The binder covered a patch of elongation factor 1-beta from Nitrososphaerota made up of one face of a helix, a neighbouring strand and the adjoining loops. The helix offered acidic and hydrophobic side chains, while the strand brought basic ones.

Target sequence: MNILVARMKILPNGPGIKASTFEPLIIDILPDGAKIRQITEEPIAFGLFTVFADVEFEDKPGALDVVEEYVNKLEQVSELETIAVSNTSTGVGE

Starting nanobody sequence: EVQLVESGGGVVQPGGSLRLSCVASRISVELDSMAWYRQTPGNQRDWLATIREGGSTTYADSVKGRFTVSRDNAKNTVYLQMNSLRPEDTALYYCRDINHKYWGQGTLVTVSS

Folding the sequences together gives this model.
């Protein structure tokens, strides 16, 4: 199987919303076989953060669209942008 | 069948430490993302920490700096080291395999004087 990793840029809808806020929320909404590879934040100003989530999922038709739809539905998300997509080797872990 | 068995819970005074263990079968803690949660009566399970393939970790603010998640791949075991325990840490602690969406049965931690 082929595995994709999408790097998603998330703008939260308020201050204090950061990587640790999104980790459990994303865990609960990701489809089967998808997982977070990494989640980080960059402070902007005034307690606001940009959050970056690297999400791994199987390369199937429409898979990225499903992941984006699920994340974008979170009420804490103001804006979502997938900024990179890359392949990983099947069955070889990072 | 997949099993996650937590242990190491007990009664401890405030400021004390405990190490919880989660022994997994039929999945790989090395290859899966594994997480710890806790639950108090009448509340939903609260996420505490995640450890991922490759060793990266994320912590809830309420436990960052006090709790450390780690694993021993040879023993297929995930650990939660809990330091500087407080009465509000009293809860049933669960291990979760995120990739396969399995939960353990829980181990009780009571922090009281």
């Amino acid at each position: 199987m082929n595995i994709l990793v999408a790097r998603m840029k998330i703008l939260p809808n308020g201050p204090g919303i950061k990587a640790s806020t999104f980790e459990p929320l994303i865990i609960d909404i990701l489809p089967d076989g998808a997982k977070i590879r990494q989640i980080t934040e960059e402070p902007i100003a005034f307690g606001l953060f940009t959050v970056f989530a690297d999400v791994e999922f199987e390369d199937k038709p429409g898979a990225l669209d499903v992941v984006e739809e699920y994340v974008n539905k979170l009420e804490q998300v103001s804006e979502l942008e997938t900024i990179a997509v890359s392949n990983t080797s099947t069955g070889v872990g990072e | 069948e997949v099993q996650l068995v937590e242990s190491g819970g007990g009664v401890v005074q405030p400021g004390g430490s405990l190490r919880l263990s989660c022994v997994a079968s039929r999945i790989s803690v090395e290859l899966d993302s594994m997480a710890w949660y806790r639950q108090t009566p009448g509340n939903q399970r609260d996420w505490l920490a995640t450890i991922r393939e490759g060793g990266s970790t994320t912590y809830a603010d309420s436990v960052k700096g006090r709790f450390t998640v780690s694993r021993d791949n040879a023993k297929n075991t995930v650990y939660l080291q809990m330091n500087s325990l407080r009465p509000e840490d009293t809860a049933l602690y669960y291990c979760r395999d995120i990739n396969h969406k399995y939960w353990g049965q829980g181990t009780l931690v009571t922090v009281s004087s």

Residues are numbered sequentially along each chain, not by an antibody scheme. Every structure and every effect on binding described here was computed, and none was measured.

At the start, the binder's CDR2 gathered around target Glu23 on the helix and reached across to the strand, while CDR3 lay along target Ile27 to Asp32. In the framework, Trp47 rested on target Ser20, Glu23 and Pro24, and Asp61 paired with target Lys18. Each mutant was made from the baseline, the best design so far, and compared with it.

## Lys101→Gly

In CDR3, Lys101 hydrogen-bonded to the backbone of target Leu30 and lay against target Asp32, forming a salt bridge. Its replacement by glycine was predicted to destabilize the complex. No reliable pose emerged, but losing the whole side chain and loosening the loop were both plausible costs.

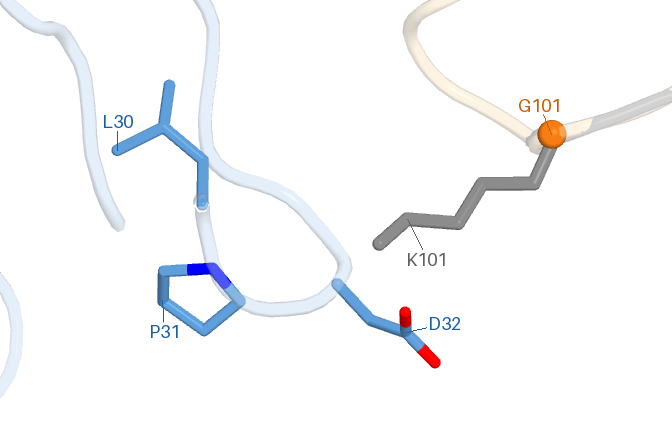
Lys101→Gly laid onto the baseline pose near target Leu30, Pro31 and Asp32, with the old side chain gray, the new one orange and target residues blue. Throughout, dashed lines are the polar contacts of just the one model drawn; the discussion ignores those that don't recur across predictions.

## Ile98→Glu

Ile98, also in CDR3, rested against target Ile27. Glutamate here was predicted to destabilize the complex, and the mutant could not be placed with confidence. A carboxylate was probably costly to strip of water beside a hydrophobic side chain.

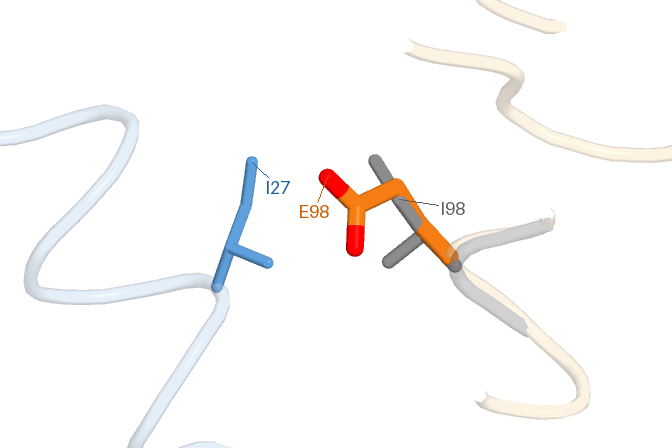
Ile98→Glu laid onto the baseline pose, beside target Ile27.

## Arg52→Asn

Arg52 of CDR2 spanned helix and strand, forming a salt bridge with target Glu23 and touching target Ile36. The prediction for asparagine was a less stable complex. Its contacts were uncertain, though so short a side chain may have been unable to reach both partners.

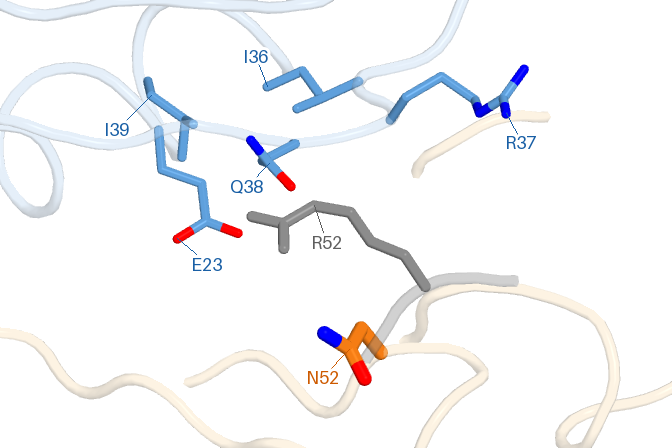
Arg52→Asn with target Glu23 and Ile36 to Ile39.

## Arg96→Met

Arg96 in CDR3 formed a salt bridge with target Asp28. Methionine left predicted stability about the same and was not kept. It only grazed target Ile27, while binder Asn99 gained a backbone-to-backbone hydrogen bond with target Gly33. Either the salt bridge was worth little or the new bond offset its loss.

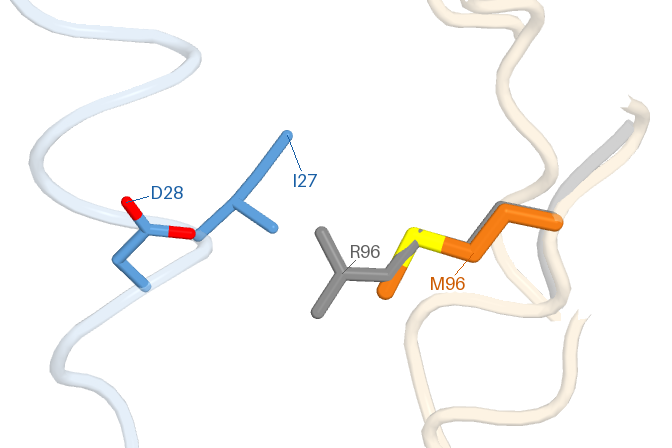
Arg96→Met with target Ile27 and Asp28.

## Thr50→Ser, Arg52→Tyr and Lys101→Thr

Thr50 of CDR2 touched and hydrogen-bonded to target Glu23, Arg52 linked target Glu23 and Ile36, and Lys101 held target Leu30 and Asp32. Together, the replacements were predicted to destabilize the complex. No dependable pose resulted. Shortening Lys101 may have contributed, as with glycine, but the effects could not be separated.

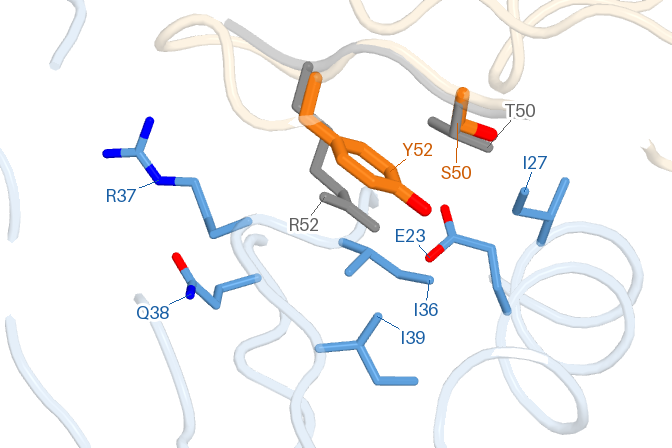
Arg52→Tyr and Thr50→Ser laid onto the baseline pose, with target Glu23, Ile27 and Ile36 to Ile39.

## Tyr59→Glu

Tyr59 of CDR2 made only glancing contact with target Ser20. Glutamate was predicted to make little difference, so the baseline stood. The new side chain was just as marginally involved, suggesting that this position contributed little.

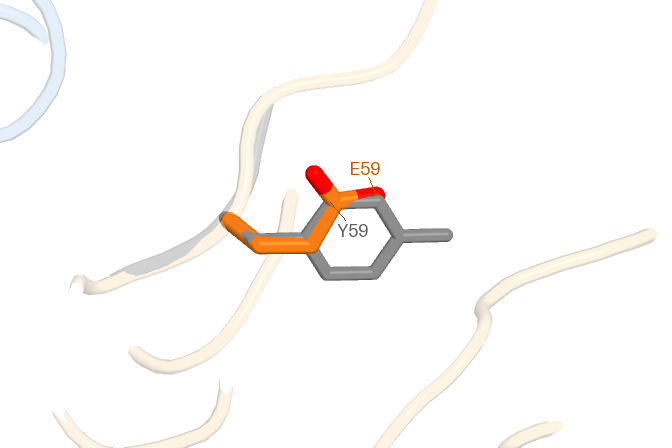
Tyr59→Glu, with no target residue near enough to be drawn.

## Thr58→Lys

Thr58 of CDR2 sat against target Glu23 and hydrogen-bonded to it. Lysine was predicted to destabilize the complex, and its pose was unresolved. Although opposite in charge to the glutamate, it may have been too long for a site that suited a small hydroxyl-bearing residue.

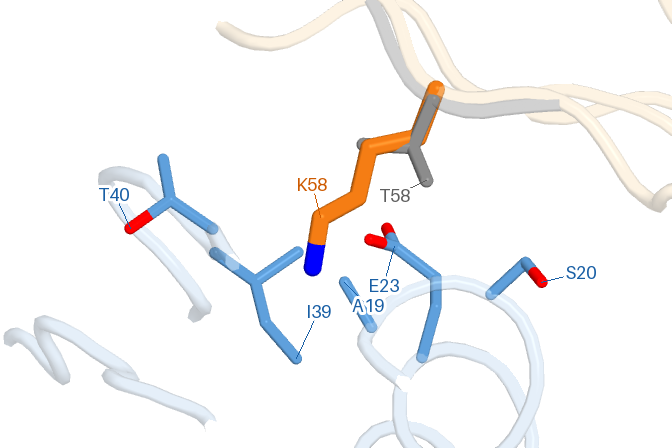
Thr58→Lys laid onto the baseline pose, among target residues including Ser20, Glu23 and Ile39.

## Asn99→Tyr

Asn99 of CDR3 just brushed target Lys35. With tyrosine, predicted stability was essentially unchanged, and the replacement was set aside. Tyr99 lay along target Gly33, Ala34 and Lys35 and made a backbone hydrogen bond with that glycine, while binder Lys101 lost its salt bridge to target Asp32. The gains and the loss may have cancelled.

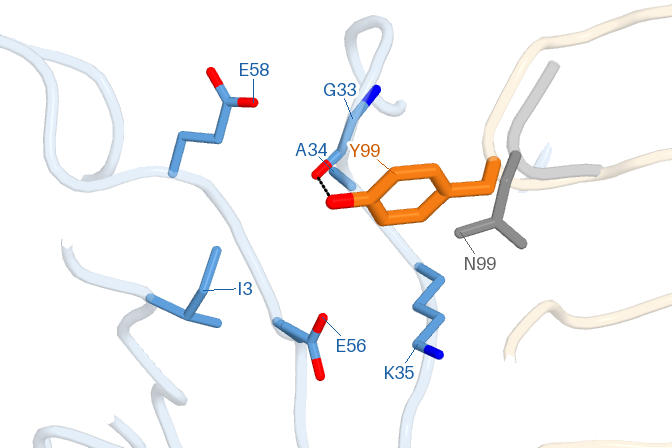
Asn99→Tyr among target residues including Gly33, Ala34 and Lys35.

## Glu53→Arg, Thr58→Ser and Tyr59→Gln

In CDR2, Glu53 formed a salt bridge with target Lys35, Thr58 hydrogen-bonded to target Glu23, and Tyr59 skimmed target Ser20. The combination was predicted to destabilize the complex and gave no trustworthy pose. Charge reversal was the likeliest cause, since it would set an arginine against the target lysine, but it was not tested alone.

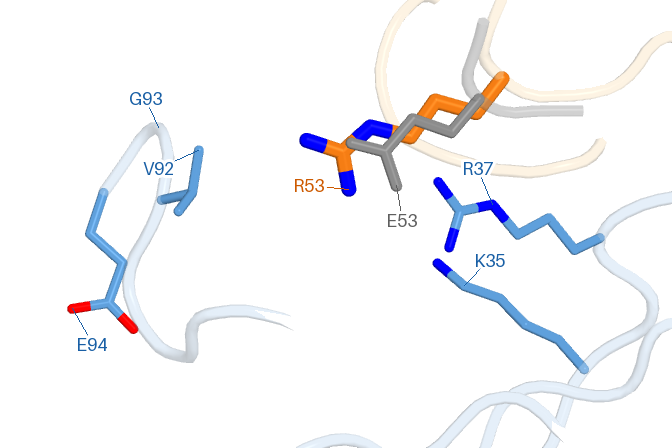
Glu53→Arg with target Lys35, Arg37 and Val92 to Glu94.

## Ile98→Thr

Binder Ile98, which leaned on target Ile27, was replaced this time by threonine. The mutant was predicted to stabilize the complex and became the baseline. Thr98 kept that contact, and the neighbouring CDR3 contacts shifted: Asn99 gained a backbone hydrogen bond with target Gly33, and His100 hydrogen-bonded to target Asp32, which lost its salt bridge with binder Lys101. A smaller, uncharged, still branched side chain may have let the loop settle more favorably.

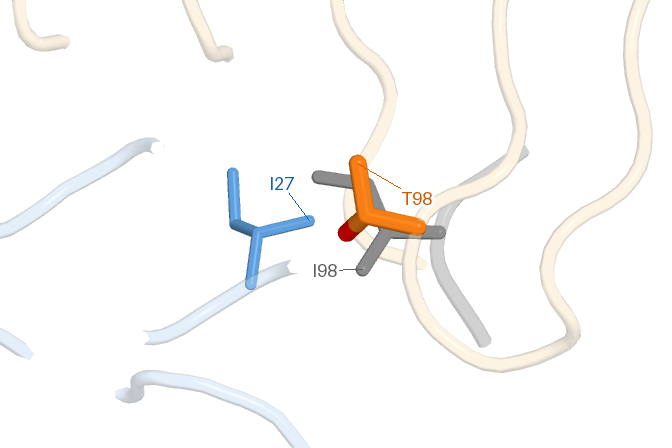
Ile98→Thr beside target Ile27.

## Ser33→Asn

Ser33 in CDR1 scarcely reached target Lys35 and Ile36. Asparagine was predicted to stabilize the complex and was carried forward. It lay against target Lys35 and hydrogen-bonded to the backbone of target Ile36. The extra length probably brought a polar group within reach of the strand's main chain.

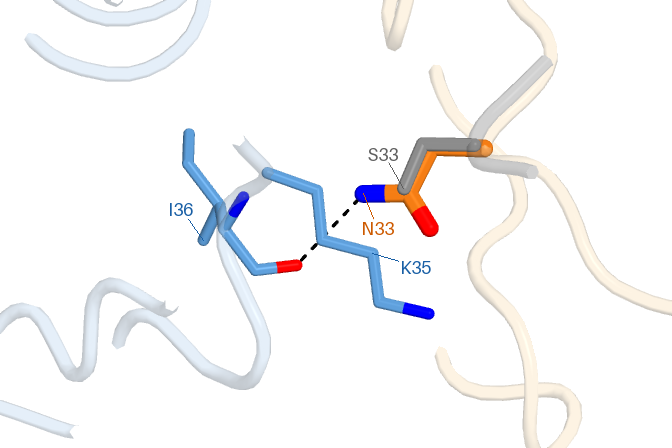
Ser33→Asn with target Lys35 and Ile36.

## Leu31→Asp

Leu31 of CDR1 hydrogen-bonded to target Lys35 through its own backbone. The prediction for aspartate was a more stable complex, and it joined the baseline. The same bond persisted, so the contacts did not explain the gain. Trading a hydrophobic side chain for a negative charge near a basic stretch of the target may have helped.

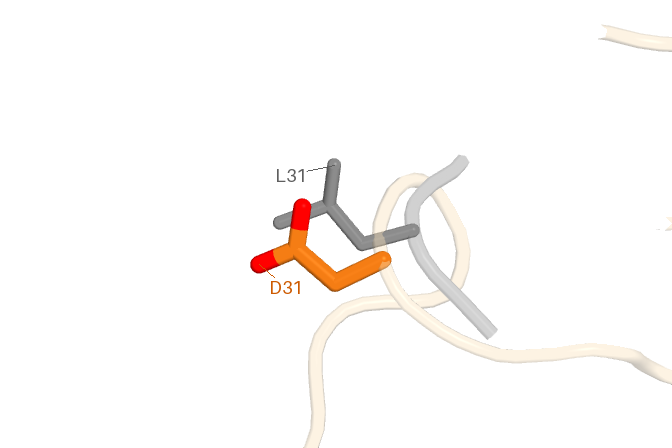
Leu31→Asp, with no target residue close enough to be shown.

## Lys101→Ile

In this baseline, binder Lys101 retained its hydrogen bond to the backbone of target Leu30. Isoleucine was predicted to destabilize the complex. It lost that bond and only grazed target Asp32. Because the salt bridge had already gone, the backbone contact looked like the lysine's more valuable role.

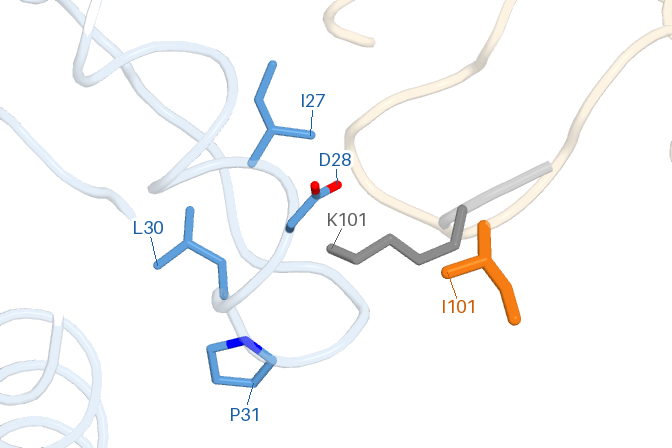
Lys101→Ile with target Ile27, Asp28, Leu30 and Pro31.

## Asn33→Leu, Arg52→Tyr and His100→Asn

Binder Asn33 engaged target Lys35 and the Ile36 backbone, Arg52 bridged target Glu23 and Ile36, and His100 hydrogen-bonded to target Asp32. Replacing all three was predicted to destabilize the complex severely, and no reliable pose was found. A leucine side chain could not have made the asparagine's hydrogen bond, but its share of the loss was unknown.

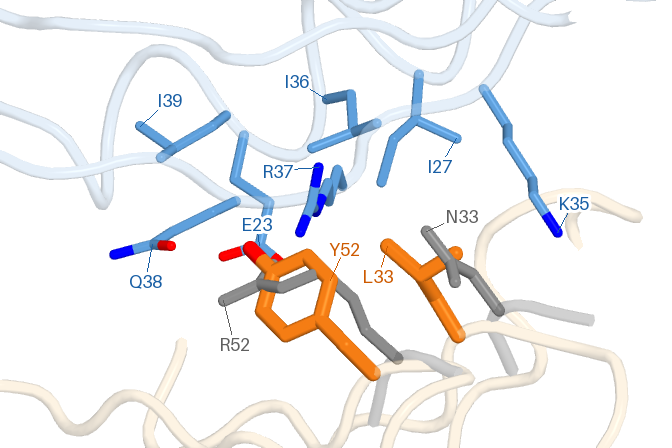
Arg52→Tyr and Asn33→Leu with target Glu23, Ile27 and Lys35 to Ile39.

## Arg52→Tyr, Ser56→Gly and Asn99→Asp

Binder Arg52 still joined target Glu23 and Ile36, and Ser56 of CDR2 brushed target Arg37. Binder Asn99 touched target Lys35 and shared a backbone hydrogen bond with target Gly33. This set was predicted to stabilize the complex, and all three replacements entered the baseline.

Tyr52 hydrogen-bonded to target Glu23 and lay against it and target Ile36 and Gln38. Asp99 gave up the backbone bond but formed a salt bridge with target Lys35, and Gly56 had no lasting contact. Elsewhere, binder Asn33 lost its packing against target Lys35, and binder Thr58 lost its contact with target Ser20 and its hydrogen bond to Glu23.

The ring's broad contact and the new charge pair were both plausible contributors. Tyr52 had also appeared in two mutants predicted to be less stable, which showed how little a combination reveals about any one member.

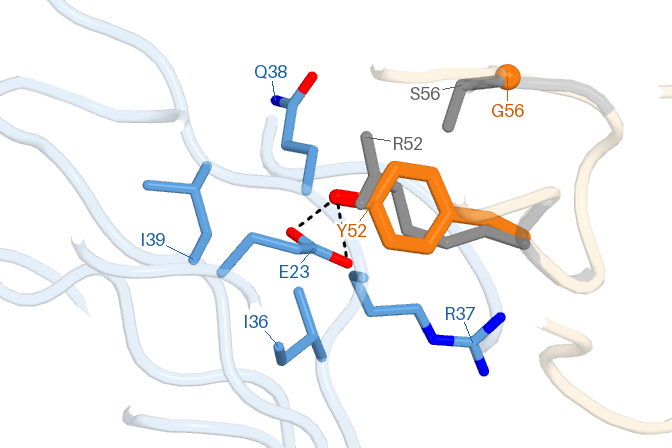
Arg52→Tyr and Ser56→Gly with target Glu23 and Ile36 to Ile39.

## Thr58→Ser

Binder Thr58 now simply rested on target Glu23. Serine was predicted to leave stability much as it was and was not adopted. It hardly reached the glutamate, while binder Asp61 gained a hydrogen bond to target Ser20. The threonine's methyl group seemed dispensable in this setting.

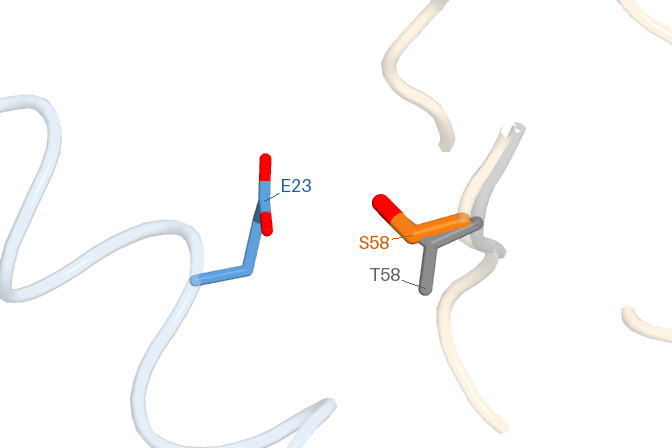
Thr58→Ser beside target Glu23.

## Asp31→Leu, Asn33→Ser and Thr98→Val

Binder Asp31 bonded through its backbone to target Lys35, Asn33 bonded to the backbone of target Ile36, and Thr98 touched target Ile27. Restoring both original CDR1 residues and introducing valine was predicted to destabilize the complex greatly. Leu31 and Val98 kept their predecessors' contacts, but Ser33 lost the hydrogen bond. This agreed with the earlier single replacements in CDR1, although valine's own effect remained unknown.

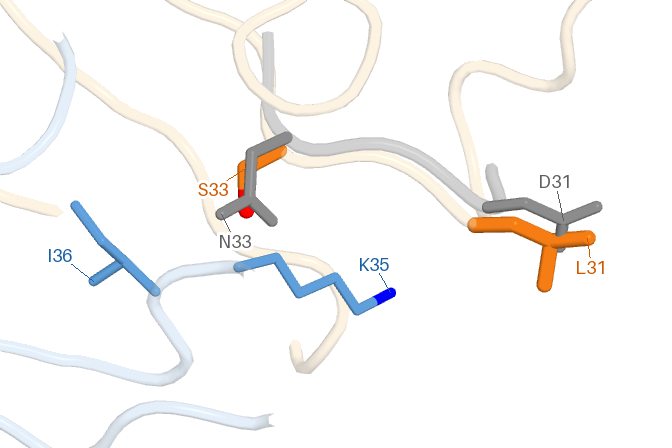
Asn33→Ser and Asp31→Leu with target Lys35 and Ile36.

## Asp32→Pro, Thr50→Val and Tyr52→Phe

The binder's own Asp32, in CDR1, lightly touched target Lys35. Binder Thr50 and Tyr52 both hydrogen-bonded to target Glu23, with the ring also covering target Ile36 and Gln38. A large destabilization was predicted for this mutant. Val50 and Phe52 still touched the glutamate, and the ring met target Ile36, Arg37 and Ile39, but both hydrogen bonds were gone. Surrounding a carboxylate with nonpolar groups was probably costly. Pro32 remained a marginal contact, though it could also have strained CDR1.

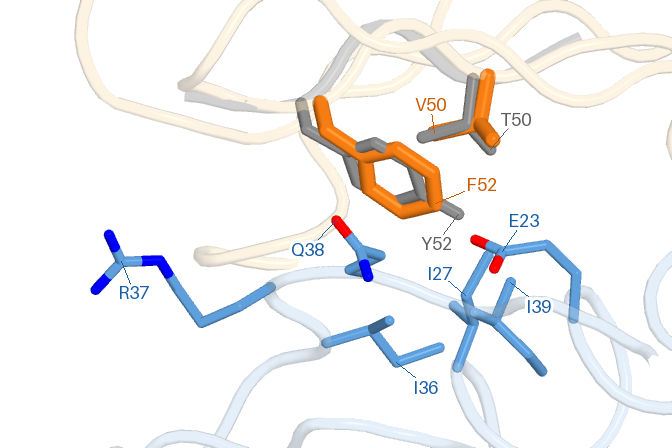
Tyr52→Phe and Thr50→Val with target Glu23, Ile27 and Ile36 to Ile39.

## The final design and what the target favored

The best design carried Leu31→Asp, Ser33→Asn, Arg52→Tyr, Ser56→Gly, Ile98→Thr and Asn99→Asp. It was predicted to form a far more stable complex than the starting nanobody, with a confidently modelled interface.

Final sequence: EVQLVESGGGVVQPGGSLRLSCVASRISVEDDNMAWYRQTPGNQRDWLATIYEGGGTTYADSVKGRFTVSRDNAKNTVYLQMNSLRPEDTALYYCRDTDHKYWGQGTLVTVSS

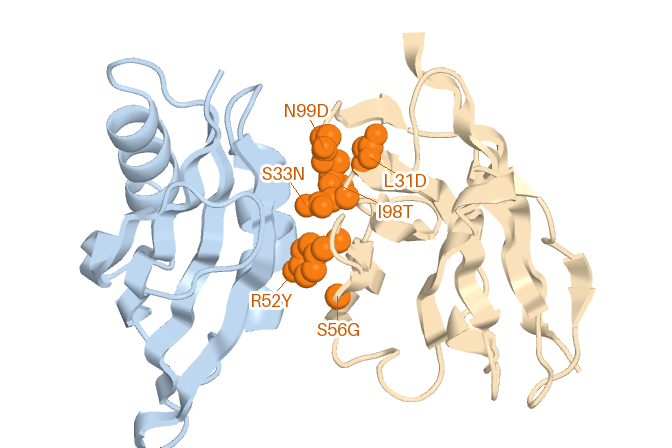
The final complex, with the target pale blue, the binder pale orange and the side chains that differ from the start as orange spheres.

On the helix, the predictions favored hydrogen-bond donors around target Glu23, supplied by binder Thr50 and Tyr52, with position 52 large enough to reach the strand too. Against target Ile27 they favored a compact, uncharged threonine at binder position 98, and at 101 a lysine able to reach the backbone of target Leu30. Framework Trp47 and Asp61 kept their contacts but were never varied.

On the strand, the predictions favored binder Asn33 bonding to the backbone of target Ile36, and acidic residues in the region of target Lys35. These were binder Asp31, Glu53 and Asp99, of which only Asp31 was tested alone. Binder positions 59 and 96 each tolerated a change of chemistry, and position 58 accepted serine.

The predictions argued against glutamate at binder position 98, lysine at 58, asparagine at 52 and the loss of Lys101. With less certainty, because the replacements came in groups, they also argued against a positive charge at 53 and against removing the hydroxyls that faced target Glu23.